Researcher: The target is a Schlafen AlbA-2 domain-containing protein from Pseudomonas.

Target sequence: MNDTILELDALGPLAEGVRLECKLAQGRHGQGQLPRDFWPTYSAFANTQGGVVLLGVREHDGRFSVAGIPEPERLLRELLDGLENPARVSVNLLGEDDLQLVRIDGKTLLRVRIPEAPAALKPVYLNGDVLNNTYRRVDSSDMRLTPDEVRTWLAATTTH

Starting minibinder: MMRIERVKPKKGIERFVVYFDTEKGAYLFLVKFRKKDGKFDVKLHGEVDPEEAKELKKEAVKEVKKRLKELQ

This is the structural model for those sequences.
Amino acid sequence: MNDTILELDALGPLAEGVRLECKLAQGRHGQGQLPRDFWPTYSAFANTQGGVVLLGVREHDGRFSVAGIPEPERLLRELLDGLENPARVSVNLLGEDDLQLVRIDGKTLLRVRIPEAPAALKPVYLNGDVLNNTYRRVDSSDMRLTPDEVRTWLAATTTH
Amino acid sequence: MMRIERVKPKKGIERFVVYFDTEKGAYLFLVKFRKKDGKFDVKLHGEVDPEEAKELKKEAVKEVKKRLKELQ
Repeated sequence: MNDTILELDALGPLAEGVRLECKLAQGRHGQGQLPRDFWPTYSAFANTQGGVVLLGVREHDGRFSVAGIPEPERLLRELLDGLENPARVSVNLLGEDDLQLVRIDGKTLLRVRIPEAPAALKPVYLNGDVLNNTYRRVDSSDMRLTPDEVRTWLAATTTH
Repeated sequence: MMRIERVKPKKGIERFVVYFDTEKGAYLFLVKFRKKDGKFDVKLHGEVDPEEAKELKKEAVKEVKKRLKELQ
């Protein structure tokens, strides 16, 4: 299978001037699946300044290629169910306009815009565990905050 | 080709994702059915041919109605 290479000029419009993360979404057996690092990125973008995740793209050695999503309807169901599950994420930030199906070279991808959370909803955390599952975006990396960093954040936003 | 997934319902609203992949484009409909008044809300996400999208929207609602009967 020969995946089409994505050049920088094809990626720019999809980013719409914000941070862009490309992620594979084929799953272990090619059936389609949200990548495991999707949720850390969701937390990190929500806590920092937002961004876009483009699902269905392979990244290897700084090059991007179109892999596609085998069953986009199942991937979207997995995403929507997760966003509404408090045991997965602390808050669903996505509106209807934050999801877009993208067709590139005959393959289907999903563009997910993750807005920065309103201050009152930060920190956005995962798995019901704010102390151990809160992320922020540092340059191009999703960095897990230490419990002490989270405690400092929570103390700074608390008023009596 | 058409595929459909039921999303977890919320607050008296059934939700379905209906996907079509045709020679003209890819179409992803989020179909919501509000039990209180029987109203459908349909949003299309995707690259579309406008005339095909009209026909596929009708197909999506028809399939969702069929699935709603199966839930009763």

Modeller: Every structure and effect described here comes from computational prediction, not measurement.

Researcher: What does K8R, in a binder loop, do in the first round?

Modeller: It ranks about level with the starting design, which remains the reference, our best so far. Lysine and arginine both hydrogen-bond to the target's Asp81 through their backbone, so the swap probably has little to alter.

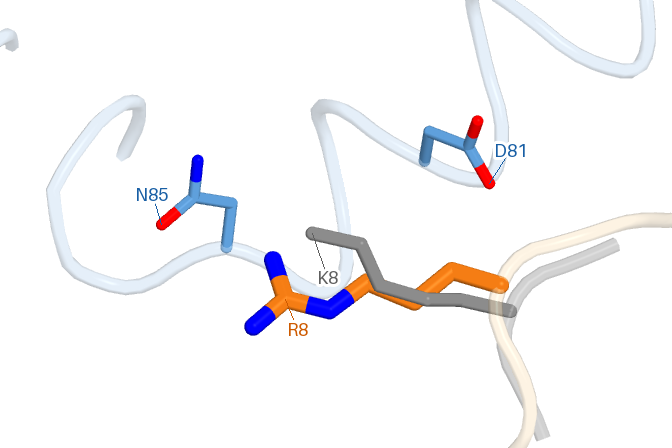
K8R beside target Asp81 and Asn85, with the old side chain gray, the new one orange and target residues blue. These views use one predicted model apiece and draw its polar contacts as dashes; the description keeps to bonds found in a majority of the models.

Researcher: And K8L with E47D, in another loop?

Modeller: The pair ranks higher and becomes the reference. Leu8 keeps the backbone bond to the target's Asp81 and also rests against that residue. Asp47 grazes target Leu101, whereas Glu47 has no steady partner. The added packing may help, but neither change is tested separately.

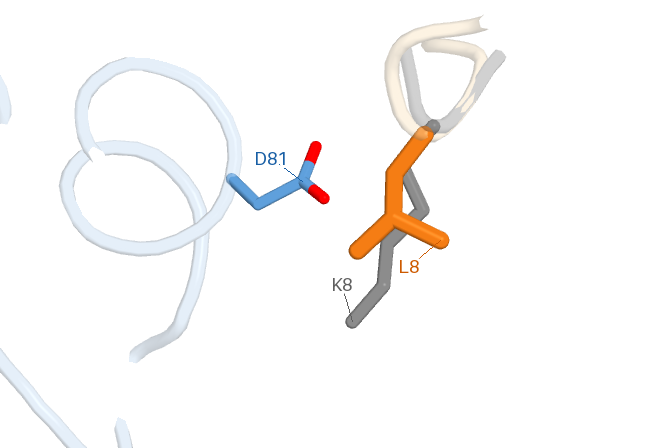
K8L next to target Asp81.

Researcher: What about A26F, on the third strand, with D47T?

Modeller: The modelled interface deteriorates sharply. Phe26 retains alanine's contact with target Arg103 and reaches Leu101, while Thr47 loses the aspartate's faint contact. The binder's Leu28 also parts from target Glu73. The large ring might disturb the fit, though either change could be responsible.

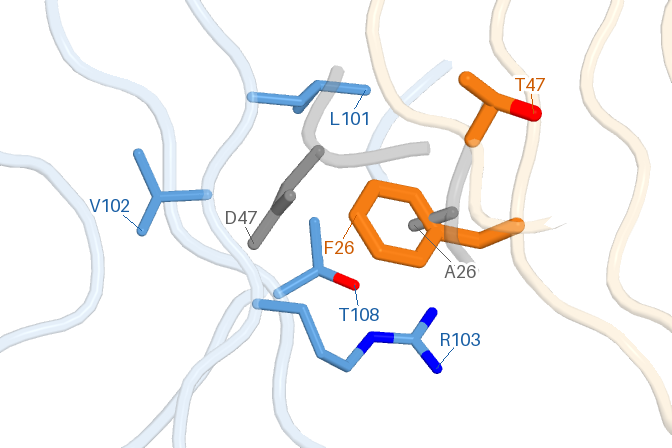
A26F and D47T with target Leu101, Val102, Arg103 and Thr108.

Researcher: How do E5M and T22S, on the first and second strands, fare?

Modeller: Predicted affinity is much lower. Met5 still lies against the target's Glu73, Arg74 and Arg77 and removes a like-charge pairing with Glu73, but it gives up the salt bridge to Arg77. Ser22 preserves threonine's backbone bond to target Arg103. The missing bridge is a plausible cause, although the pair leaves that unproven.

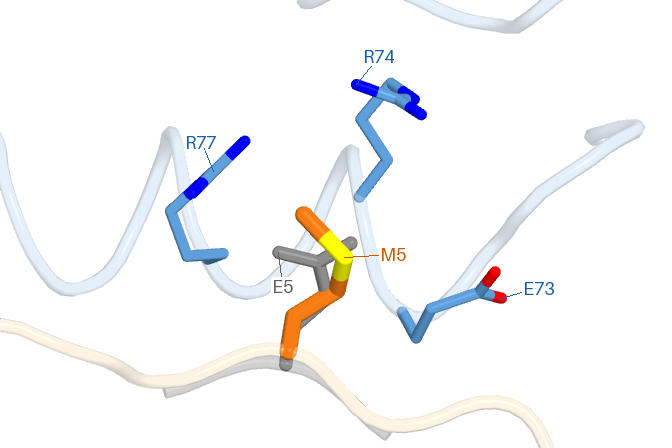
E5M among target Glu73, Arg74 and Arg77.

Researcher: Take K10M, in a loop, with Y27F on the third strand.

Modeller: The ranking hardly moves, so the reference stays. Met10 loses lysine's packing and salt bridge with target Glu84, and either ring at binder position 27 only brushes target Leu101. That bridge and the tyrosine hydroxyl both appear dispensable.

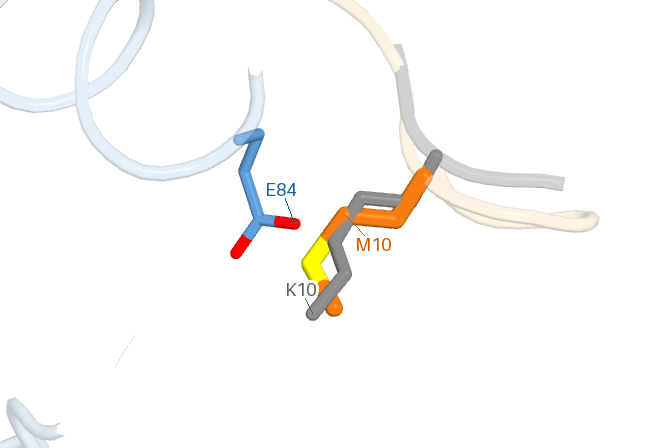
K10M and target Glu84.

Researcher: What happens with R3Y on the first strand?

Modeller: It underperforms badly in silico. Arg3 donates a hydrogen bond to the backbone of target Pro70 and forms a salt bridge with Glu73. With tyrosine, the binder cannot be placed reliably. A neutral ring presumably cannot replace a long, positive side chain that serves both partners.

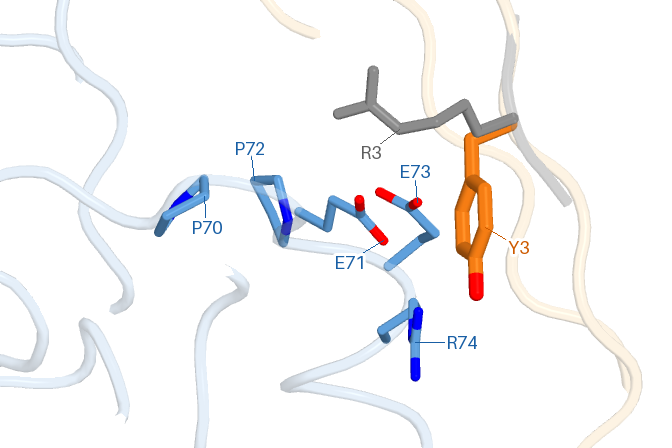
R3Y overlaid on the reference pose, near target Pro70, Glu71 and Glu73.

Researcher: And K43W on the fourth strand?

Modeller: Predicted affinity is essentially unchanged, and the reference keeps lysine. Lys43 lies against target Glu96 and forms a salt bridge with Asp97; tryptophan touches both without a charge. The binder's Asp41 also ceases to sit near the like-charged Glu96, so gains and losses may cancel.

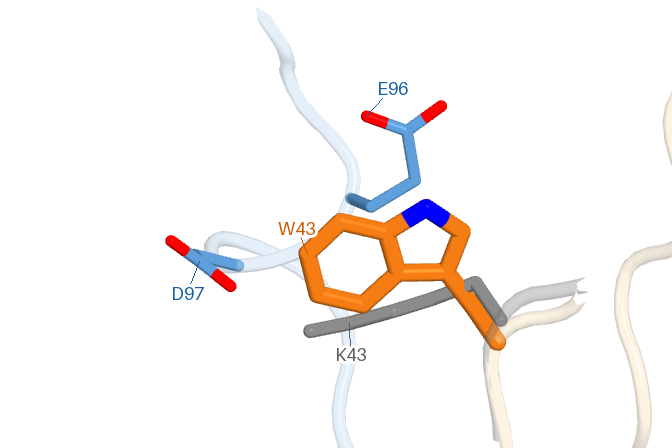
K43W beside target Glu96 and Asp97.

Researcher: What comes of L8F with Y19Q, on the second strand?

Modeller: That design ranks far lower, and its pose is too uncertain to read. In the reference, Leu8 meets target Asp81, while Tyr19 sits against target Pro72 and Glu73 and hydrogen-bonds to Thr108. Extra bulk in the loop, loss of the tyrosine ring, or both could be at fault.

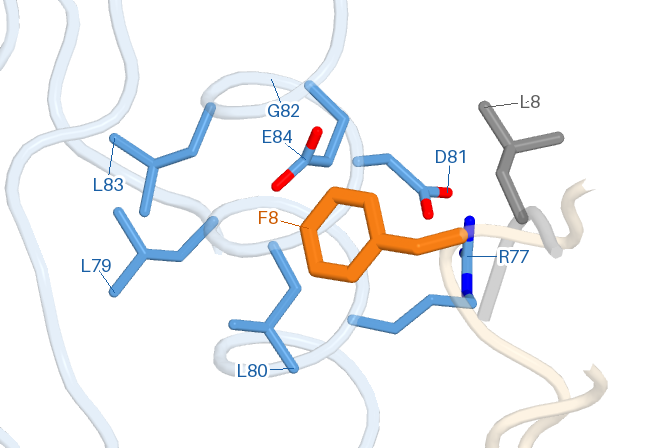
L8F superimposed on the reference pose, with target Arg77, Leu80, Asp81 and Glu84.

Researcher: What does Y19L do alone?

Modeller: The modelled interaction gets much weaker. Leucine contacts the target's Pro72, Glu73 and Leu101, but has no hydroxyl to offer Thr108, and the binder's Leu28 loses touch with Glu73. Hydrophobic contact alone seems insufficient here; tyrosine's flat ring, its hydrogen bond or both probably matter.

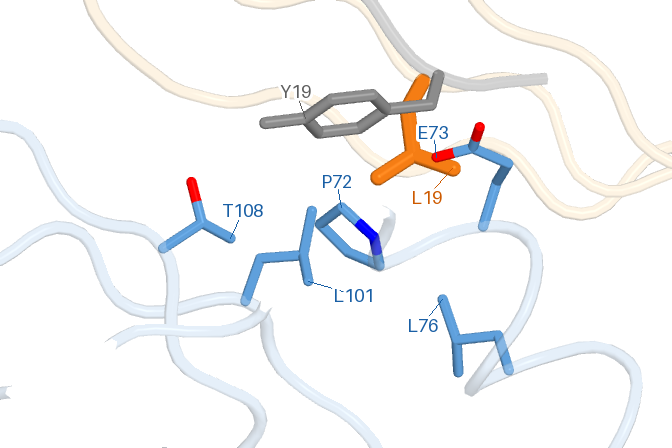
Y19L among target Pro72, Glu73, Leu101 and Thr108.

Researcher: Suppose K10M is combined with T22Y.

Modeller: Predicted affinity falls steeply, and no dependable pose emerges. The reference has Lys10 paired with target Glu84 and the backbone of Thr22 bonded to target Arg103. Since K10M is tolerated alongside Y27F, suspicion falls on the bulky Tyr22, though it is not tested alone.

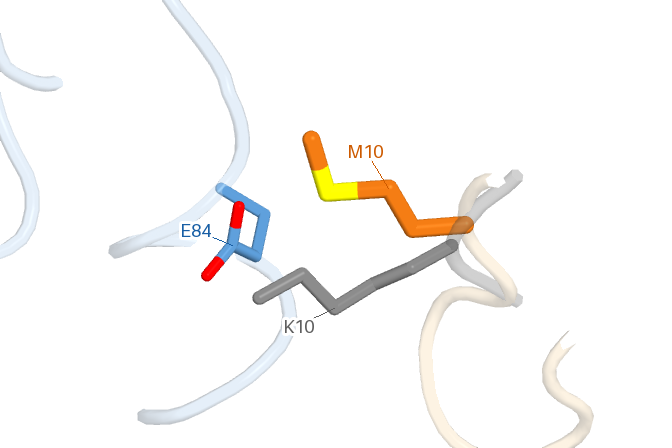
K10M placed on the reference pose, with target Glu84.

Researcher: And K10H by itself?

Modeller: It performs on a par with the reference in silico and is not kept. Histidine stays against target Glu84 without lysine's salt bridge, again suggesting that this charge pair contributes little.

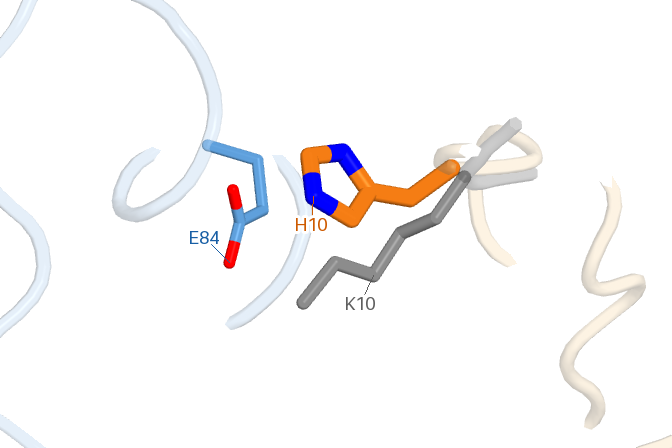
K10H next to target Glu84.

Researcher: How does the loop change V48D turn out?

Modeller: The modelled interface improves, making this the reference, with K8L and E47D carried along. Val48 has no consistent target contact, whereas aspartate forms a salt bridge with target Arg103. The binder's Leu30 also gains contact with target Leu80. Giving the arginine a complementary charge from a previously idle position is a likely explanation.

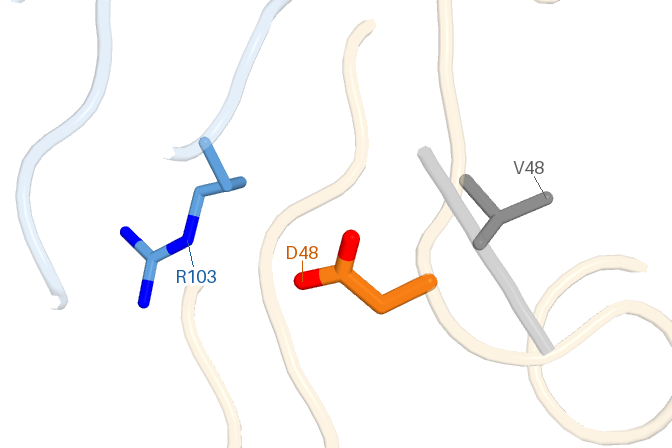
V48D beside target Arg103.

Researcher: What about R3K together with Y19K?

Modeller: They rank far below the new reference, with no trustworthy placement of the binder. Lys3 keeps the positive charge but lacks the branched head with which arginine can engage target Pro70 and Glu73. Lys19 removes the ring that lies on target Pro72 and the hydroxyl suited to Thr108. Either loss could suffice.

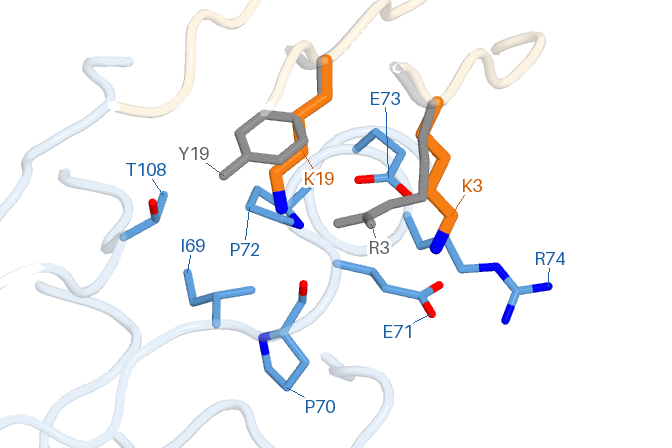
R3K and Y19K overlaid on the reference pose, near target Pro70, Pro72, Glu73 and Thr108.

Researcher: How does R3Y behave on this reference?

Modeller: Once more, predicted affinity is far lower and the pose is unresolved. The binder's Asp48 apparently cannot make up for losing the bonds from Arg3 to target Pro70 and Glu73.

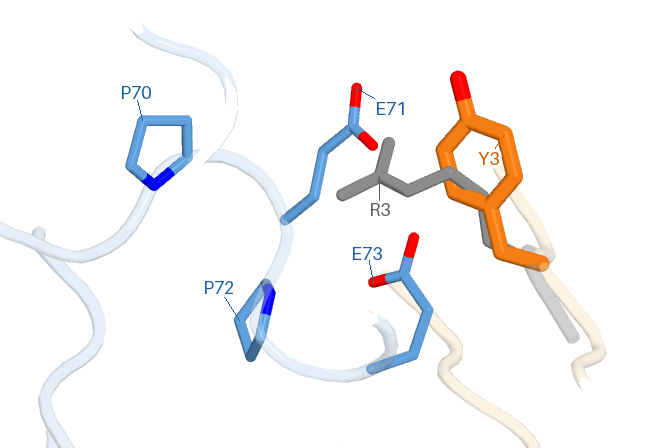
R3Y superimposed on the reference pose, with target Pro70 through Glu73.

Researcher: And V7R, in a loop, with Y27W?

Modeller: The pair underperforms heavily in silico, leaving no clear pose. Val7 normally nestles against Arg77 and Leu80 on a target helix, while Tyr27 only skims target Leu101. Arg7 would bring positive charge near Arg77, but the larger Trp27 may also contribute.

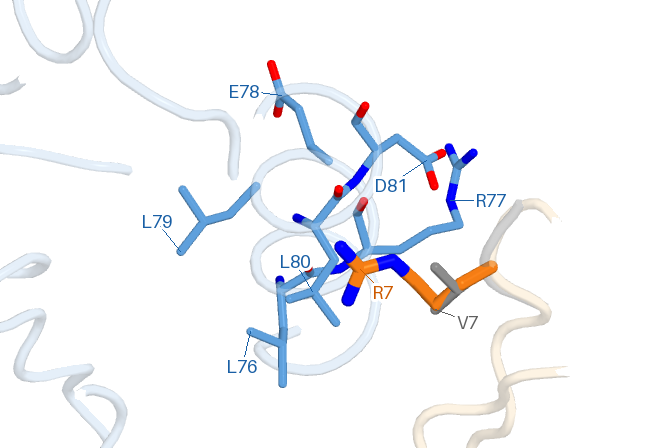
V7R placed on the reference pose, with target Leu76, Arg77, Leu80 and Asp81.

Researcher: What is the effect of L8P?

Modeller: The modelled interface deteriorates greatly. Proline still touches target Asp81, but it has no amide hydrogen, and the backbone bond shared by lysine, arginine and leucine disappears. The binder's Lys10 and Ala26 also lose their packing against target Glu84 and Arg103, respectively. The missing bond and a stiffer loop could both explain the drop.

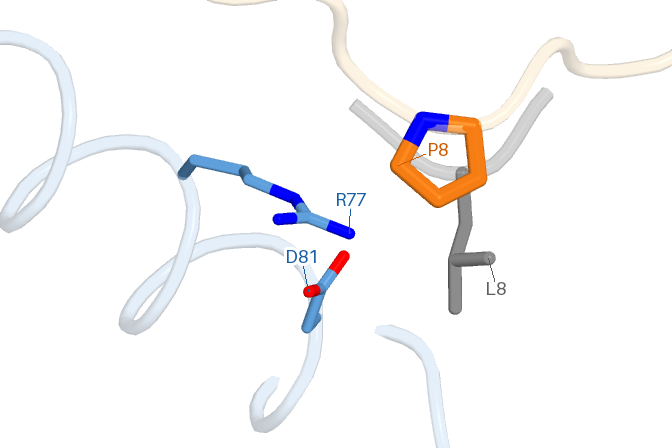
L8P near target Arg77 and Asp81.

Researcher: What about V7K alone?

Modeller: It ranks much lower, and its contacts cannot be predicted with confidence. This time the loss traces to binder position 7. Compact, nonpolar valine seems to suit target Leu80 and the hydrocarbon stem of Arg77, where a long, positive side chain may be crowded or repelled.

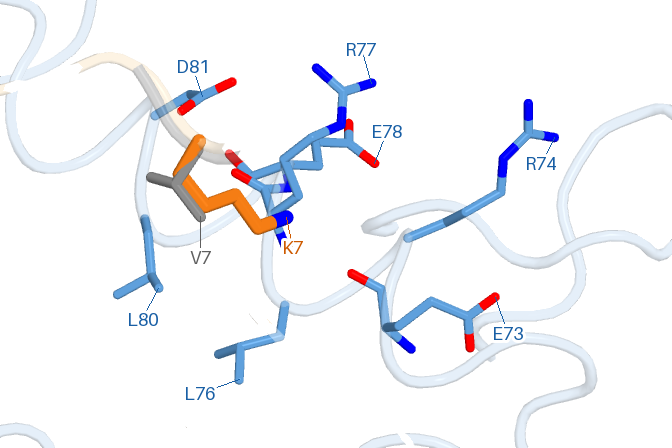
V7K overlaid on the reference pose, near target Leu76, Arg77 and Leu80.

Researcher: How does H45L, in the loop after the fourth strand, compare?

Modeller: It outperforms the reference in silico and replaces it. Histidine touches target Glu96 and hydrogen-bonds to the backbone of Leu99. Leucine trades these for packing against Leu99, keeping the backbone-to-backbone bond with target Leu101. The hydrophobic match appears to outweigh those losses, as well as a lost contact between binder Leu30 and target Leu80.

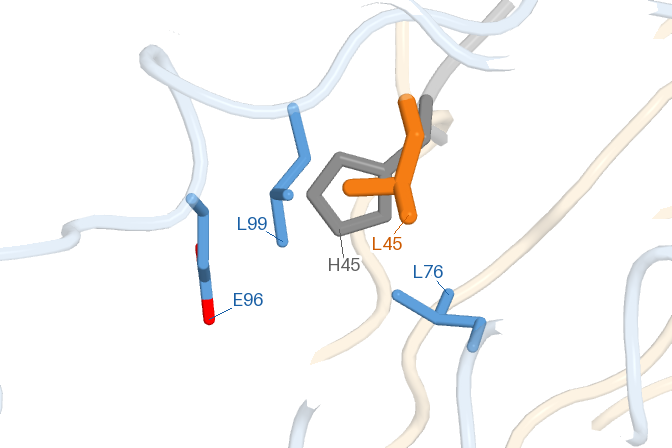
H45L with target Leu76, Glu96 and Leu99.

Researcher: And D47V?

Modeller: The modelled interaction is about as strong as before, so Asp47 stays. Valine loses aspartate's hydrogen bond to target Gln100 and finds no steady partner. Meanwhile, target Arg103 gains a salt bridge with binder Asp48 and loses one with binder Asp21, hinting that these acids can stand in for each other.

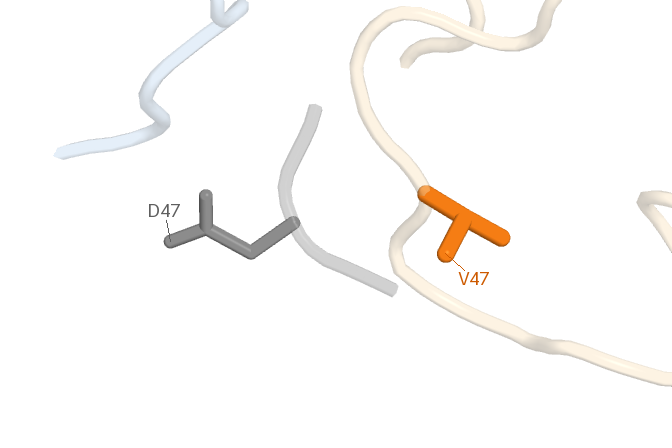
D47V, with the old binder superimposed on the new pose and no target residue near enough to draw.

Researcher: Which design is best overall?

Modeller: The one carrying K8L, H45L, E47D and V48D. It ranks far higher than the start, and its interface is confidently predicted.

Final sequence: MMRIERVLPKKGIERFVVYFDTEKGAYLFLVKFRKKDGKFDVKLLGDDDPEEAKELKKEAVKEVKKRLKELQ

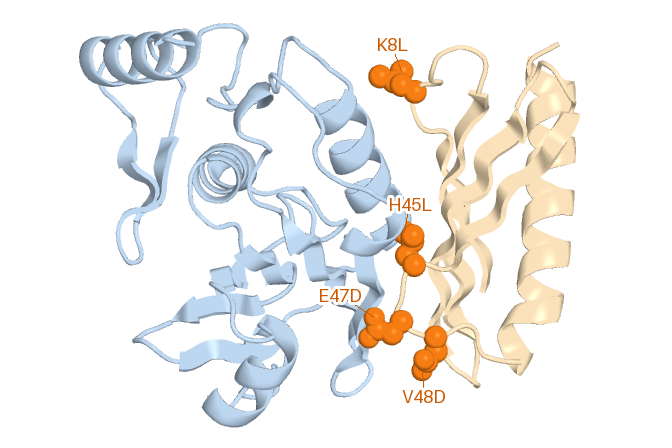
The whole final complex, with the target pale blue, the binder pale orange and the changed side chains as orange spheres.

Researcher: So what does this target want from a binder?

Modeller: The predictions favor three side chains in particular: Arg3 to engage target Pro70 and Glu73, a small hydrophobic Val7 against target Arg77 and Leu80, and Tyr19 to cover target Pro72 and bond to Thr108. They also favor a free backbone amide at binder position 8 for target Asp81, with leucine a suitable choice, and a hydrophobic Leu45 against target Leu99.

An acid at binder position 48, near target Arg103, is favored too, although in the final model binder Asp21 supplies that salt bridge. Binder positions 10, 43 and 47 accept some substitutions with little predicted effect.

The predictions argue against tyrosine at binder position 3, long positive side chains at 7, proline at 8 and replacing Tyr19. More tentatively, since the evidence comes from paired changes, they favor keeping Glu5 opposite target Arg77 and avoiding large rings at binder positions 22 and 26.